# A helical minibinder against ribosomal protein bS6

Target, the bacterial small ribosomal subunit protein bS6: MTLDPYYETMYILRPDIPEEEVESHVTKYRDMIVEAGAEVLDNQMRGKRRLAYPIAKHKEGIYVQLSHNGDGQQVEVLEKAMRISEDVIRYLTVKQEGPLPAPRVVPGTEAPEPAQAAETPEPEAS

Starting binder, 65 residues: EEAWREAAEFFASQGPSAFETFIAMLKSDLEEVERRGDDPELERLVRRALEGAERYYEEYRRRNQ

Here is the predicted structure of the unmutated complex.
């Protein structure tokens, strides 16, 4: 029996956004995982916390942990979006080798559609 | 007293995977601060945080084996 590896992405939102915007980010990133053909295993807001050191001049941040599995393509999509966001002040994805965590917030059990290539027929760049 | 200790205690309470992610984040941040080399006080803070957290994690693992 082989272990089922999975990814844990921890990201930190700046502390001055409203709770509704936090939920909007959480939903957006979850949906990106699904659109990339991966599965969301856990999606947990850990709340506003004091940071171990200032990040982007913030002393606090809102931690969110997103556990997901897939072939890794979803990680690149997710981190690109987080890097561009002005509200995400830090993110990191770690590959875990242990058993899958118990589901807490799992949006669905349906098999995802095949991943789609990130190619568009638009002639205008950027 | 120190903010890194509060964070380490929090992530330890969340389980070993969360704590390992916190350690990985500290390592990544230290590498970036060292690469830039333009903020020695922040570099000191991040280095101290990583060293403290690794020590805390070693003790945590011993207790939970």
């Amino acid at each position: 029996m082989t272990l089922d590896p999975y990814y844990e992405t921890m990201y930190i939102l700046r502390p001055d956004i409203p709770e509704e915007e936090v939920e909007s980010h959480v939903t957006k990133y979850r949906d990106m995982i699904v659109e990339a053909g991966a599965e969301v295993l856990d999606n947990q807001m850990r709340g506003k916390r004091r940071l171990a050191y200032p990040i982007a001049k913030h002393k606090e941040g809102i931690y969110v942990q997103l556990s997901h599995n897939g072939d890794g393509q979803q990680v690149e999509v997710l981190e690109k979006a987080m890097r561009i966001s002005e509200d995400v002040i830090r993110y990191l994805t770690v590959k875990q080798e242990g058993p899958l965590p118990a589901p807490r917030v799992v949006p669905g059990t349906e098999a995802p559609e095949p991943a789609q290539a990130a190619e568009t027929p638009e002639p205008e760049a950027s | 007293e120190e903010a890194w200790r509060e964070a380490a205690e929090f992530f330890a309470s969340q389980g070993p995977s969360a704590f390992e992610t916190f350690i990985a984040m500290l390592k990544s941040d230290l590498e970036e601060v060292e690469r830039r080399g333009d903020d020695p006080e922040l570099e000191r803070l991040v280095r101290r945080a990583l060293e403290g957290a690794e020590r805390y994690y070693e003790e945590y693992r011993r207790r939970n084996q």

The site spans a face of the target's β-sheet, including M10, R46, R49, R50, Y63, R90, L92 and V94, and the adjoining loop from L51 to I55. Binder helix 1 lies along the target's R46, R49, R50 and A52. Helix 2 crosses the sheet, and both it and helix 3 meet the target's Y53.

All structures and outcomes here are computed, and none has been tested experimentally. Each variant is built on, and compared with, the best design so far, called the working design. Substitutions are always in the binder, and target residues are identified as such.

## The sheet face around target M10

The F11Y variant, modelled in complex with the target, appears to be a weaker binder. Tyrosine packs against target M10 and Y63 just as phenylalanine does, but binder T21 loses contact with M10. The added hydroxyl finds no hydrogen-bond partner on the target and may be costly to bury. F11 stays.

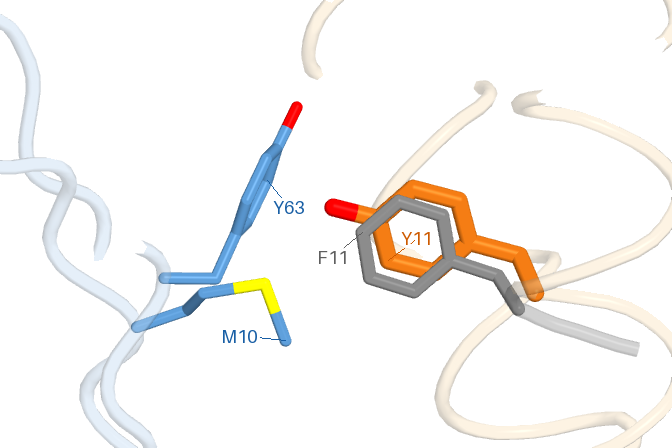
F11Y beside target M10 and Y63, with the old side chain in gray, the new one in orange and target residues in blue. Dashes in these pictures mark polar contacts in a single prediction; only those that persist from model to model count as bonds in the text.

Combining E6D, T21N and M25E probably impairs binding, and the variant is set aside. The original residues supply a salt bridge to target R50 and packing on target M10, R90, L92 and V94, whereas the variant cannot be placed reliably. Putting an amide and a charge on a largely nonpolar patch is a plausible cause, though the three effects cannot be separated.

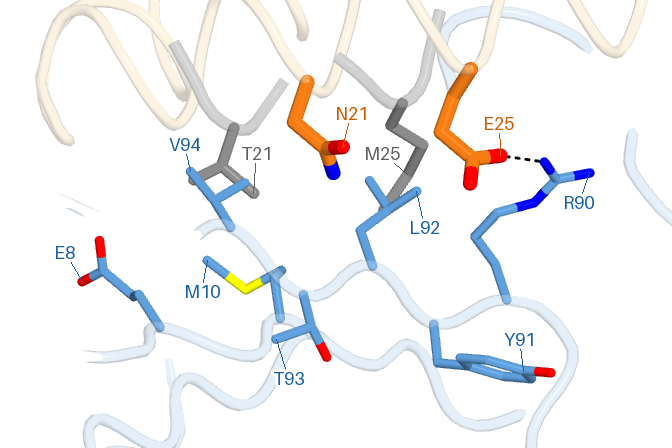
M25E and T21N near target M10, R90, L92 and V94.

With E9R, T21V and E32R, the binder is expected to gain affinity, and this becomes the working design. Valine keeps threonine's packing on target M10 and V94 and adds target E8. Position 9 has no stable contact before or after. R32 comes close to the like-charged target R90, and binder M25 loses its backbone hydrogen bond to that residue. These mixed changes do not clearly explain the gain.

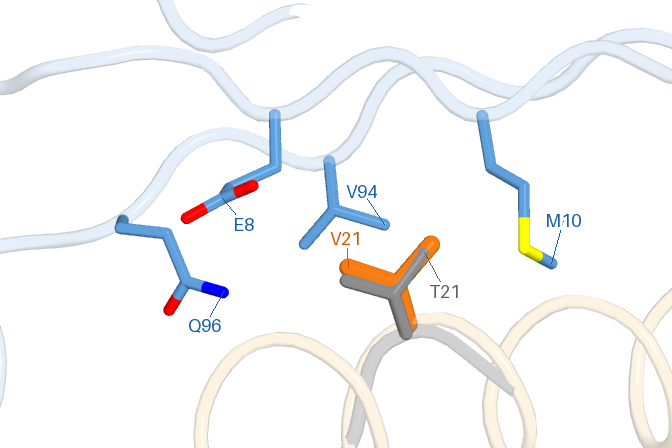
T21V among target E8, M10, V94 and Q96, with the earlier binder superposed on the new pose.

## The arginine-rich edge and the neighboring loop

For F10Y, the prediction is a gain of affinity. The ring still packs against target R46 and R49, and its new hydroxyl forms a hydrogen bond with R46, although binder L42 loses contact with target Y53. Unlike at position 11, the hydroxyl here has a polar partner, which probably accounts for the benefit. Y10 is carried forward.

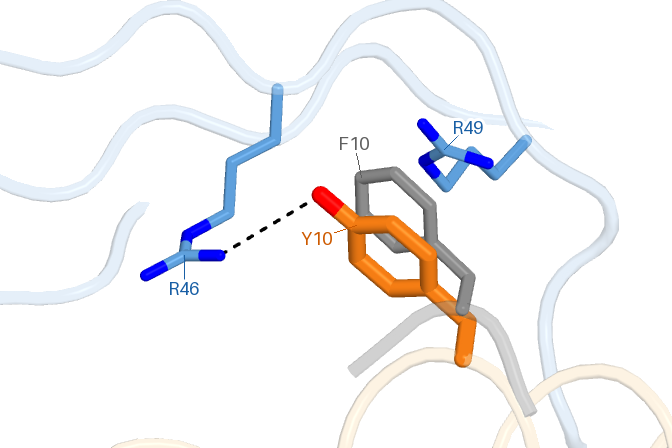
F10Y against target R46 and R49.

According to the model, S13R, L26V and L45Q together likely enhance binding, and all three are kept. Position 13 remains without a steady contact, and valine packs on target Y53 as leucine does. Q45 only grazes the target's Y53 and P54, whereas leucine rests on P54. Binder L42 now meets P54, and binder A7 packs on target A52. The helices may settle better around the loop, but no single substitution can be credited.

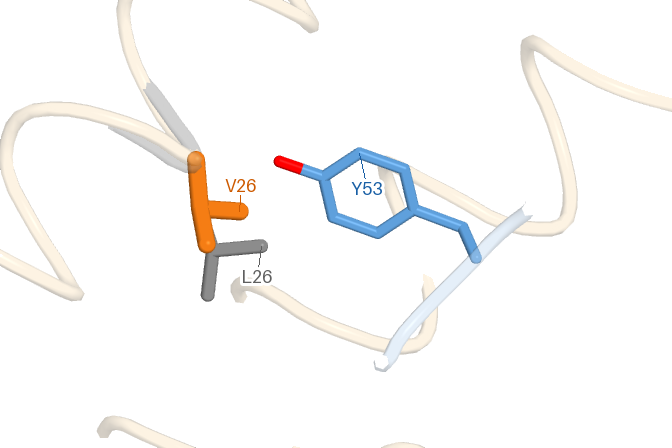
L26V beside target Y53, with the earlier binder superposed on the new pose.

Carrying A3G, the binder forms a weaker predicted interaction than the working design. Alanine packs on target R50 and A52, while glycine merely brushes that stretch, and binder W4 replaces A7 against A52. Losing the methyl group probably loosens the fit, and glycine also tends to destabilize helices. A3 is retained.

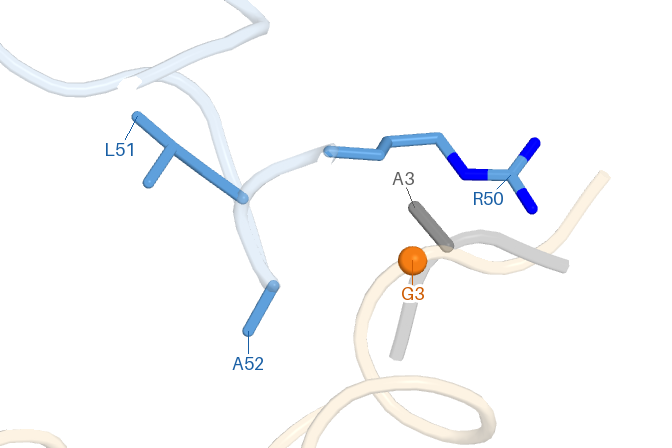
A3G next to target R50, L51 and A52.

## The periphery and the contacts with target R46

The variant with R13Y, A18L and R63Y seems no different as a binder in the model and is not adopted. L18 packs on target Q65, which alanine hardly reaches. The new tyrosines at binder positions 13 and 63 touch target A111 and P114, respectively, where the arginines have no steady contact. Both partners lie in the target's probably flexible tail, where added contact may be worth little.

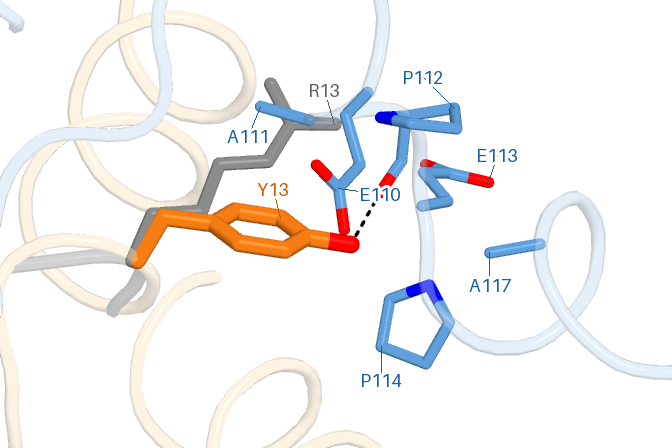
R13Y near target residues E110 to P114 and A117, with the earlier binder superposed on the new pose.

Together, E1Q, Y10F and Q65F are a probable setback for binding, and none is kept. Binder position 1 loses its backbone hydrogen bond to target R50, and binder position 65 makes no stable contact in either form. F10 still packs on target R46 and R49 but cannot hydrogen-bond to R46. This agrees with the earlier benefit of F10Y, although the change at position 1 may also contribute.

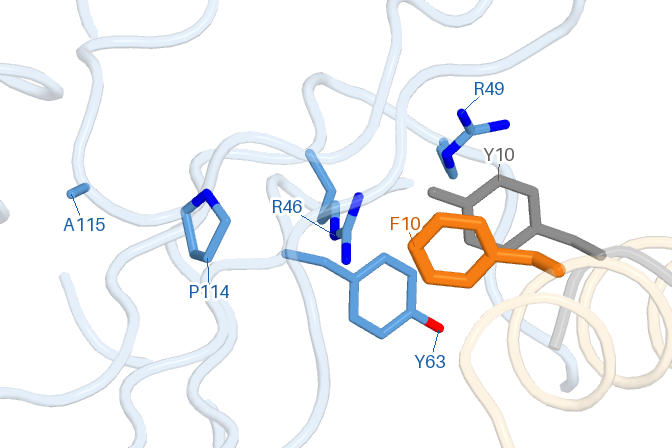
Y10F with target R46, R49 and Y63.

Q14E with F22W is expected to raise affinity, and the pair enters the working design. Glutamate turns glutamine's hydrogen bond to target R46 into a salt bridge while preserving the packing. Tryptophan rests on target M10, whereas phenylalanine meets target A52. Binder M25 gains target Y91, while binder A7, D29 and L42 lose packing on target A52, R90 and P54, respectively. Charge pairing, better coverage of M10, or both could explain the result.

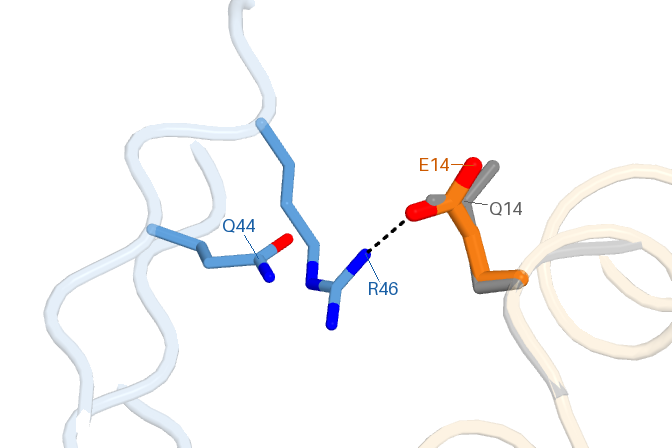
Q14E near target Q44 and R46, with the earlier binder superposed on the new pose.

## Where helices 1 and 2 meet the sheet

For Y10Q, E20V and V21L, a loss of affinity is predicted, so the working design stands. Q10 keeps target R49 but gives up both the packing and the hydrogen bond with target R46. V20 loses a marginal contact with target Q96, and the longer L21 adds target Q65 to valine's partners. Binder E14 gains a salt bridge to target R49, while binder S28 loses its hydrogen bond to target R90. Removing the tyrosine is a plausible, though not isolated, cause.

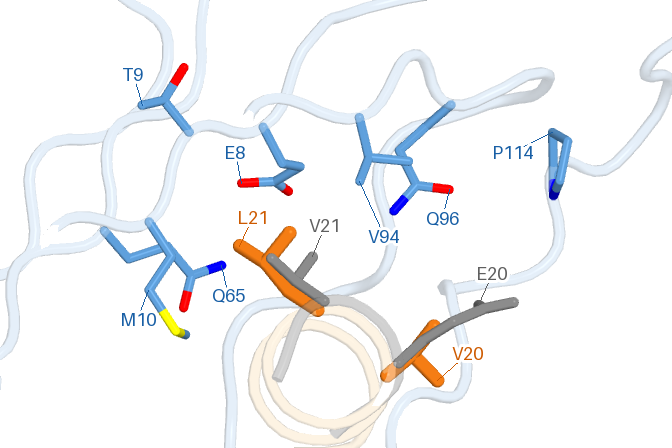
V21L and E20V near target E8, M10, Q65, V94 and Q96.

The model suggests that V21T has little effect on binding. Threonine has much the same shape as valine and still packs on target M10 and V94. It hydrogen-bonds to target E8, while binder S17 loses its own bond to E8, so the exchange may cancel out. This also cautions against crediting the earlier gain to T21V alone. V21 stays.

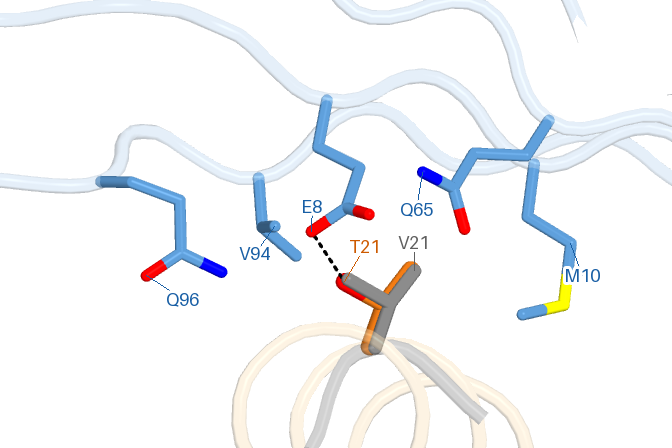
V21T among target E8, M10, Q65, V94 and Q96.

Carrying F11S, the binder has a far weaker predicted interaction with the target. Phenylalanine packs on target M10 and Y63, but with serine no reliable binding pose emerges. A small polar side chain presumably leaves a hole in the interface. Together with F11Y, this suggests a need for a large, wholly nonpolar residue, and F11 is retained.

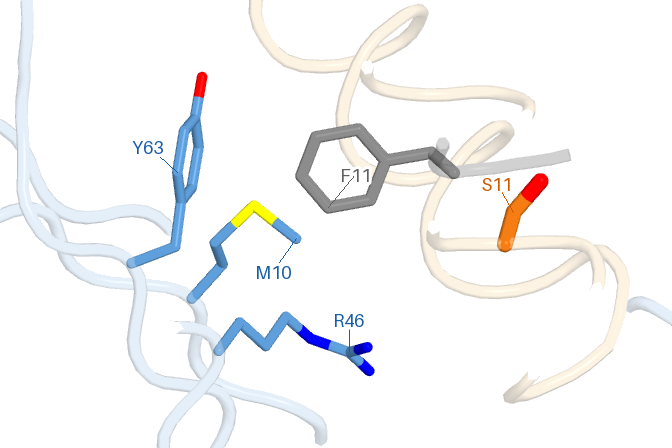
F11S near target M10, R46 and Y63, with the variant superposed on the working design's pose.

The variant with A18E, E34R and Q45E appears to bind more weakly in the model and is dropped. Where alanine makes only glancing contact, E18 forms a salt bridge with target R46 and packs on target Q65. Positions 34 and 45 still contribute little or no contact. However, binder Y10 and S28 lose their hydrogen bonds to target R46 and R90, respectively. The new glutamate may compete for an arginine that is already well paired.

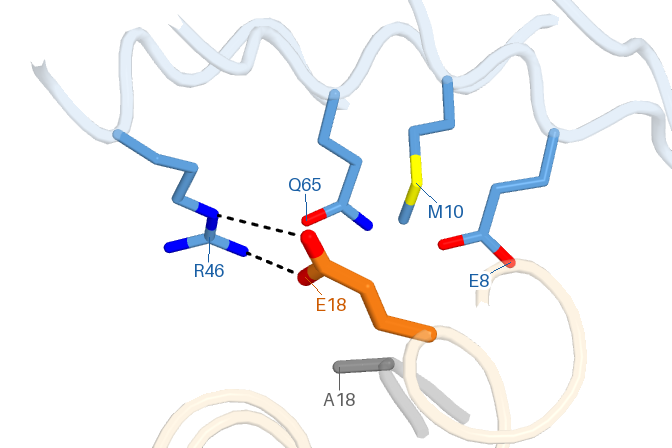
A18E with target E8, M10, R46 and Q65.

E2P, S17R and A18P together probably leave binding unchanged and are not adopted. Position 2 loses a faint contact with target R50. R17 hydrogen-bonds to target Y6 in place of serine's bond to target E8, and P18 packs on target R46 as binder E14 stops doing so. Other gains and losses along helix 2 seem to balance. Both prolines sit near helix starts, where proline is usually tolerated.

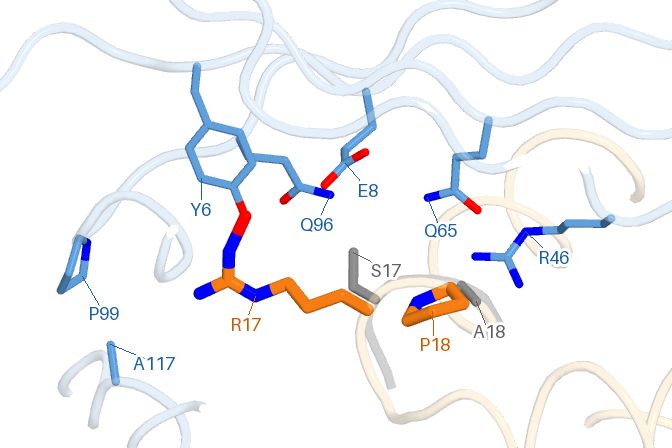
S17R and A18P near target Y6, E8, R46 and Q65.

With F11Y, E20R and A24G, the binder is expected to lose much of its affinity, and the variant is rejected. Y11 again keeps target M10 and Y63, and R20 turns a faint contact with target Q96 into a hydrogen bond. G24 loses alanine's light touch on target V94, and binder S28 loses its hydrogen bond to target R90. These shifts hardly explain so large a drop. F11Y is unfavorable alone, and a glycine within helix 2 may compound it.

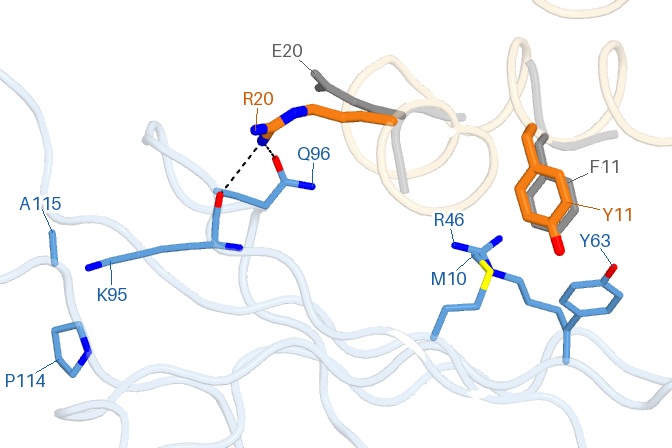
F11Y and E20R near target M10, R46, Y63 and Q96.

## The target stretch from R50 to Y53

For V46F, the prediction is a large loss of affinity. Both residues pack on target Y53, but the variant loses the backbone hydrogen bond from binder E1 and the salt bridge from binder E6 to target R50, along with binder A3's packing on target A52. The bulky ring on helix 3 seems to shift the binder enough to disengage the start of helix 1. V46 stays.

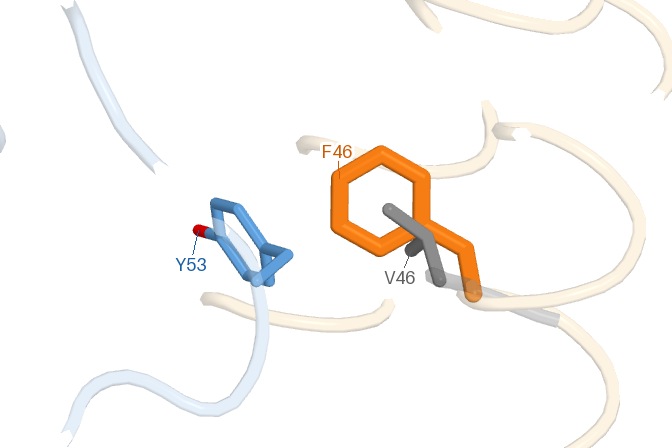
V46F against target Y53.

On its own, E6D likely diminishes binding in the model. Glutamate forms a salt bridge with target R50, whereas aspartate makes no stable target contact, and new packing of binder L42 on target P54 does not compensate. The charge is the same, so the side chain is probably just too short by one methylene group. E6 is kept.

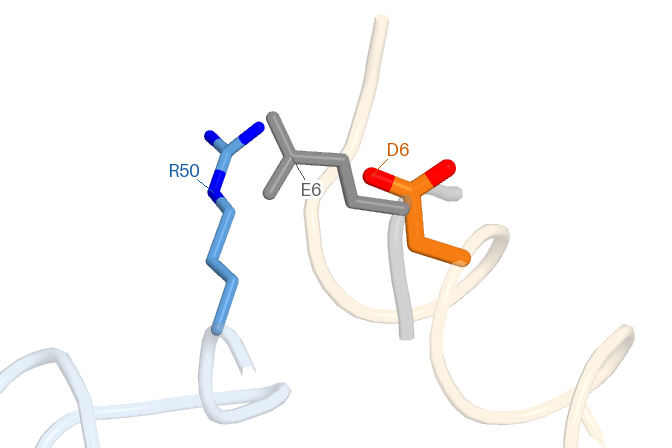
E6D beside target R50.

## The resulting interface

The best design overall carries E9R, F10Y, S13R, Q14E, T21V, F22W, L26V, E32R and L45Q. It is predicted to bind far better than the starting design, with a confidently modelled interface.

Final binder: EEAWREAARYFAREGPSAFEVWIAMVKSDLERVERRGDDPELERQVRRALEGAERYYEEYRRRNQ

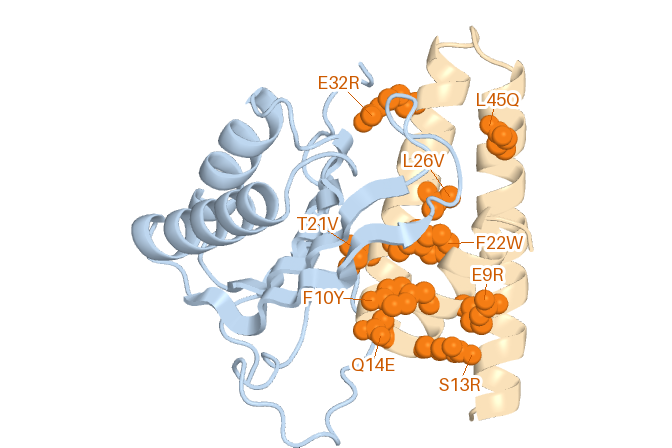
The final complex, with the target in pale blue, the binder in pale orange and side chains that differ from the start as orange spheres.

The predictions favor nonpolar coverage of the sheet around target M10, provided by binder F11, V21, W22 and M25. Position 11 does best as phenylalanine, while position 21 accepts valine or threonine. Target Y53 is enclosed by binder V26, D29, V46 and A49, with a compact side chain preferred at 46, and binder A3 fits against target R50 and A52.

Around this core, the predictions favor oxygen-bearing side chains that reach the target's arginines: binder Y10 and E14 for R46, E6 for R50, and S28 and D29 for R90. The evidence is most direct for Y10 and E6, each tested alone.

The models argue against a hydroxyl or small residue at binder position 11, an aromatic ring at 46, aspartate at 6 and glycine at 3. Less certainly, they disfavor the polar N21 and E25 pair, glycine at 24 and a second acid aimed at target R46. Extra contacts with the target's tail bring no evident benefit.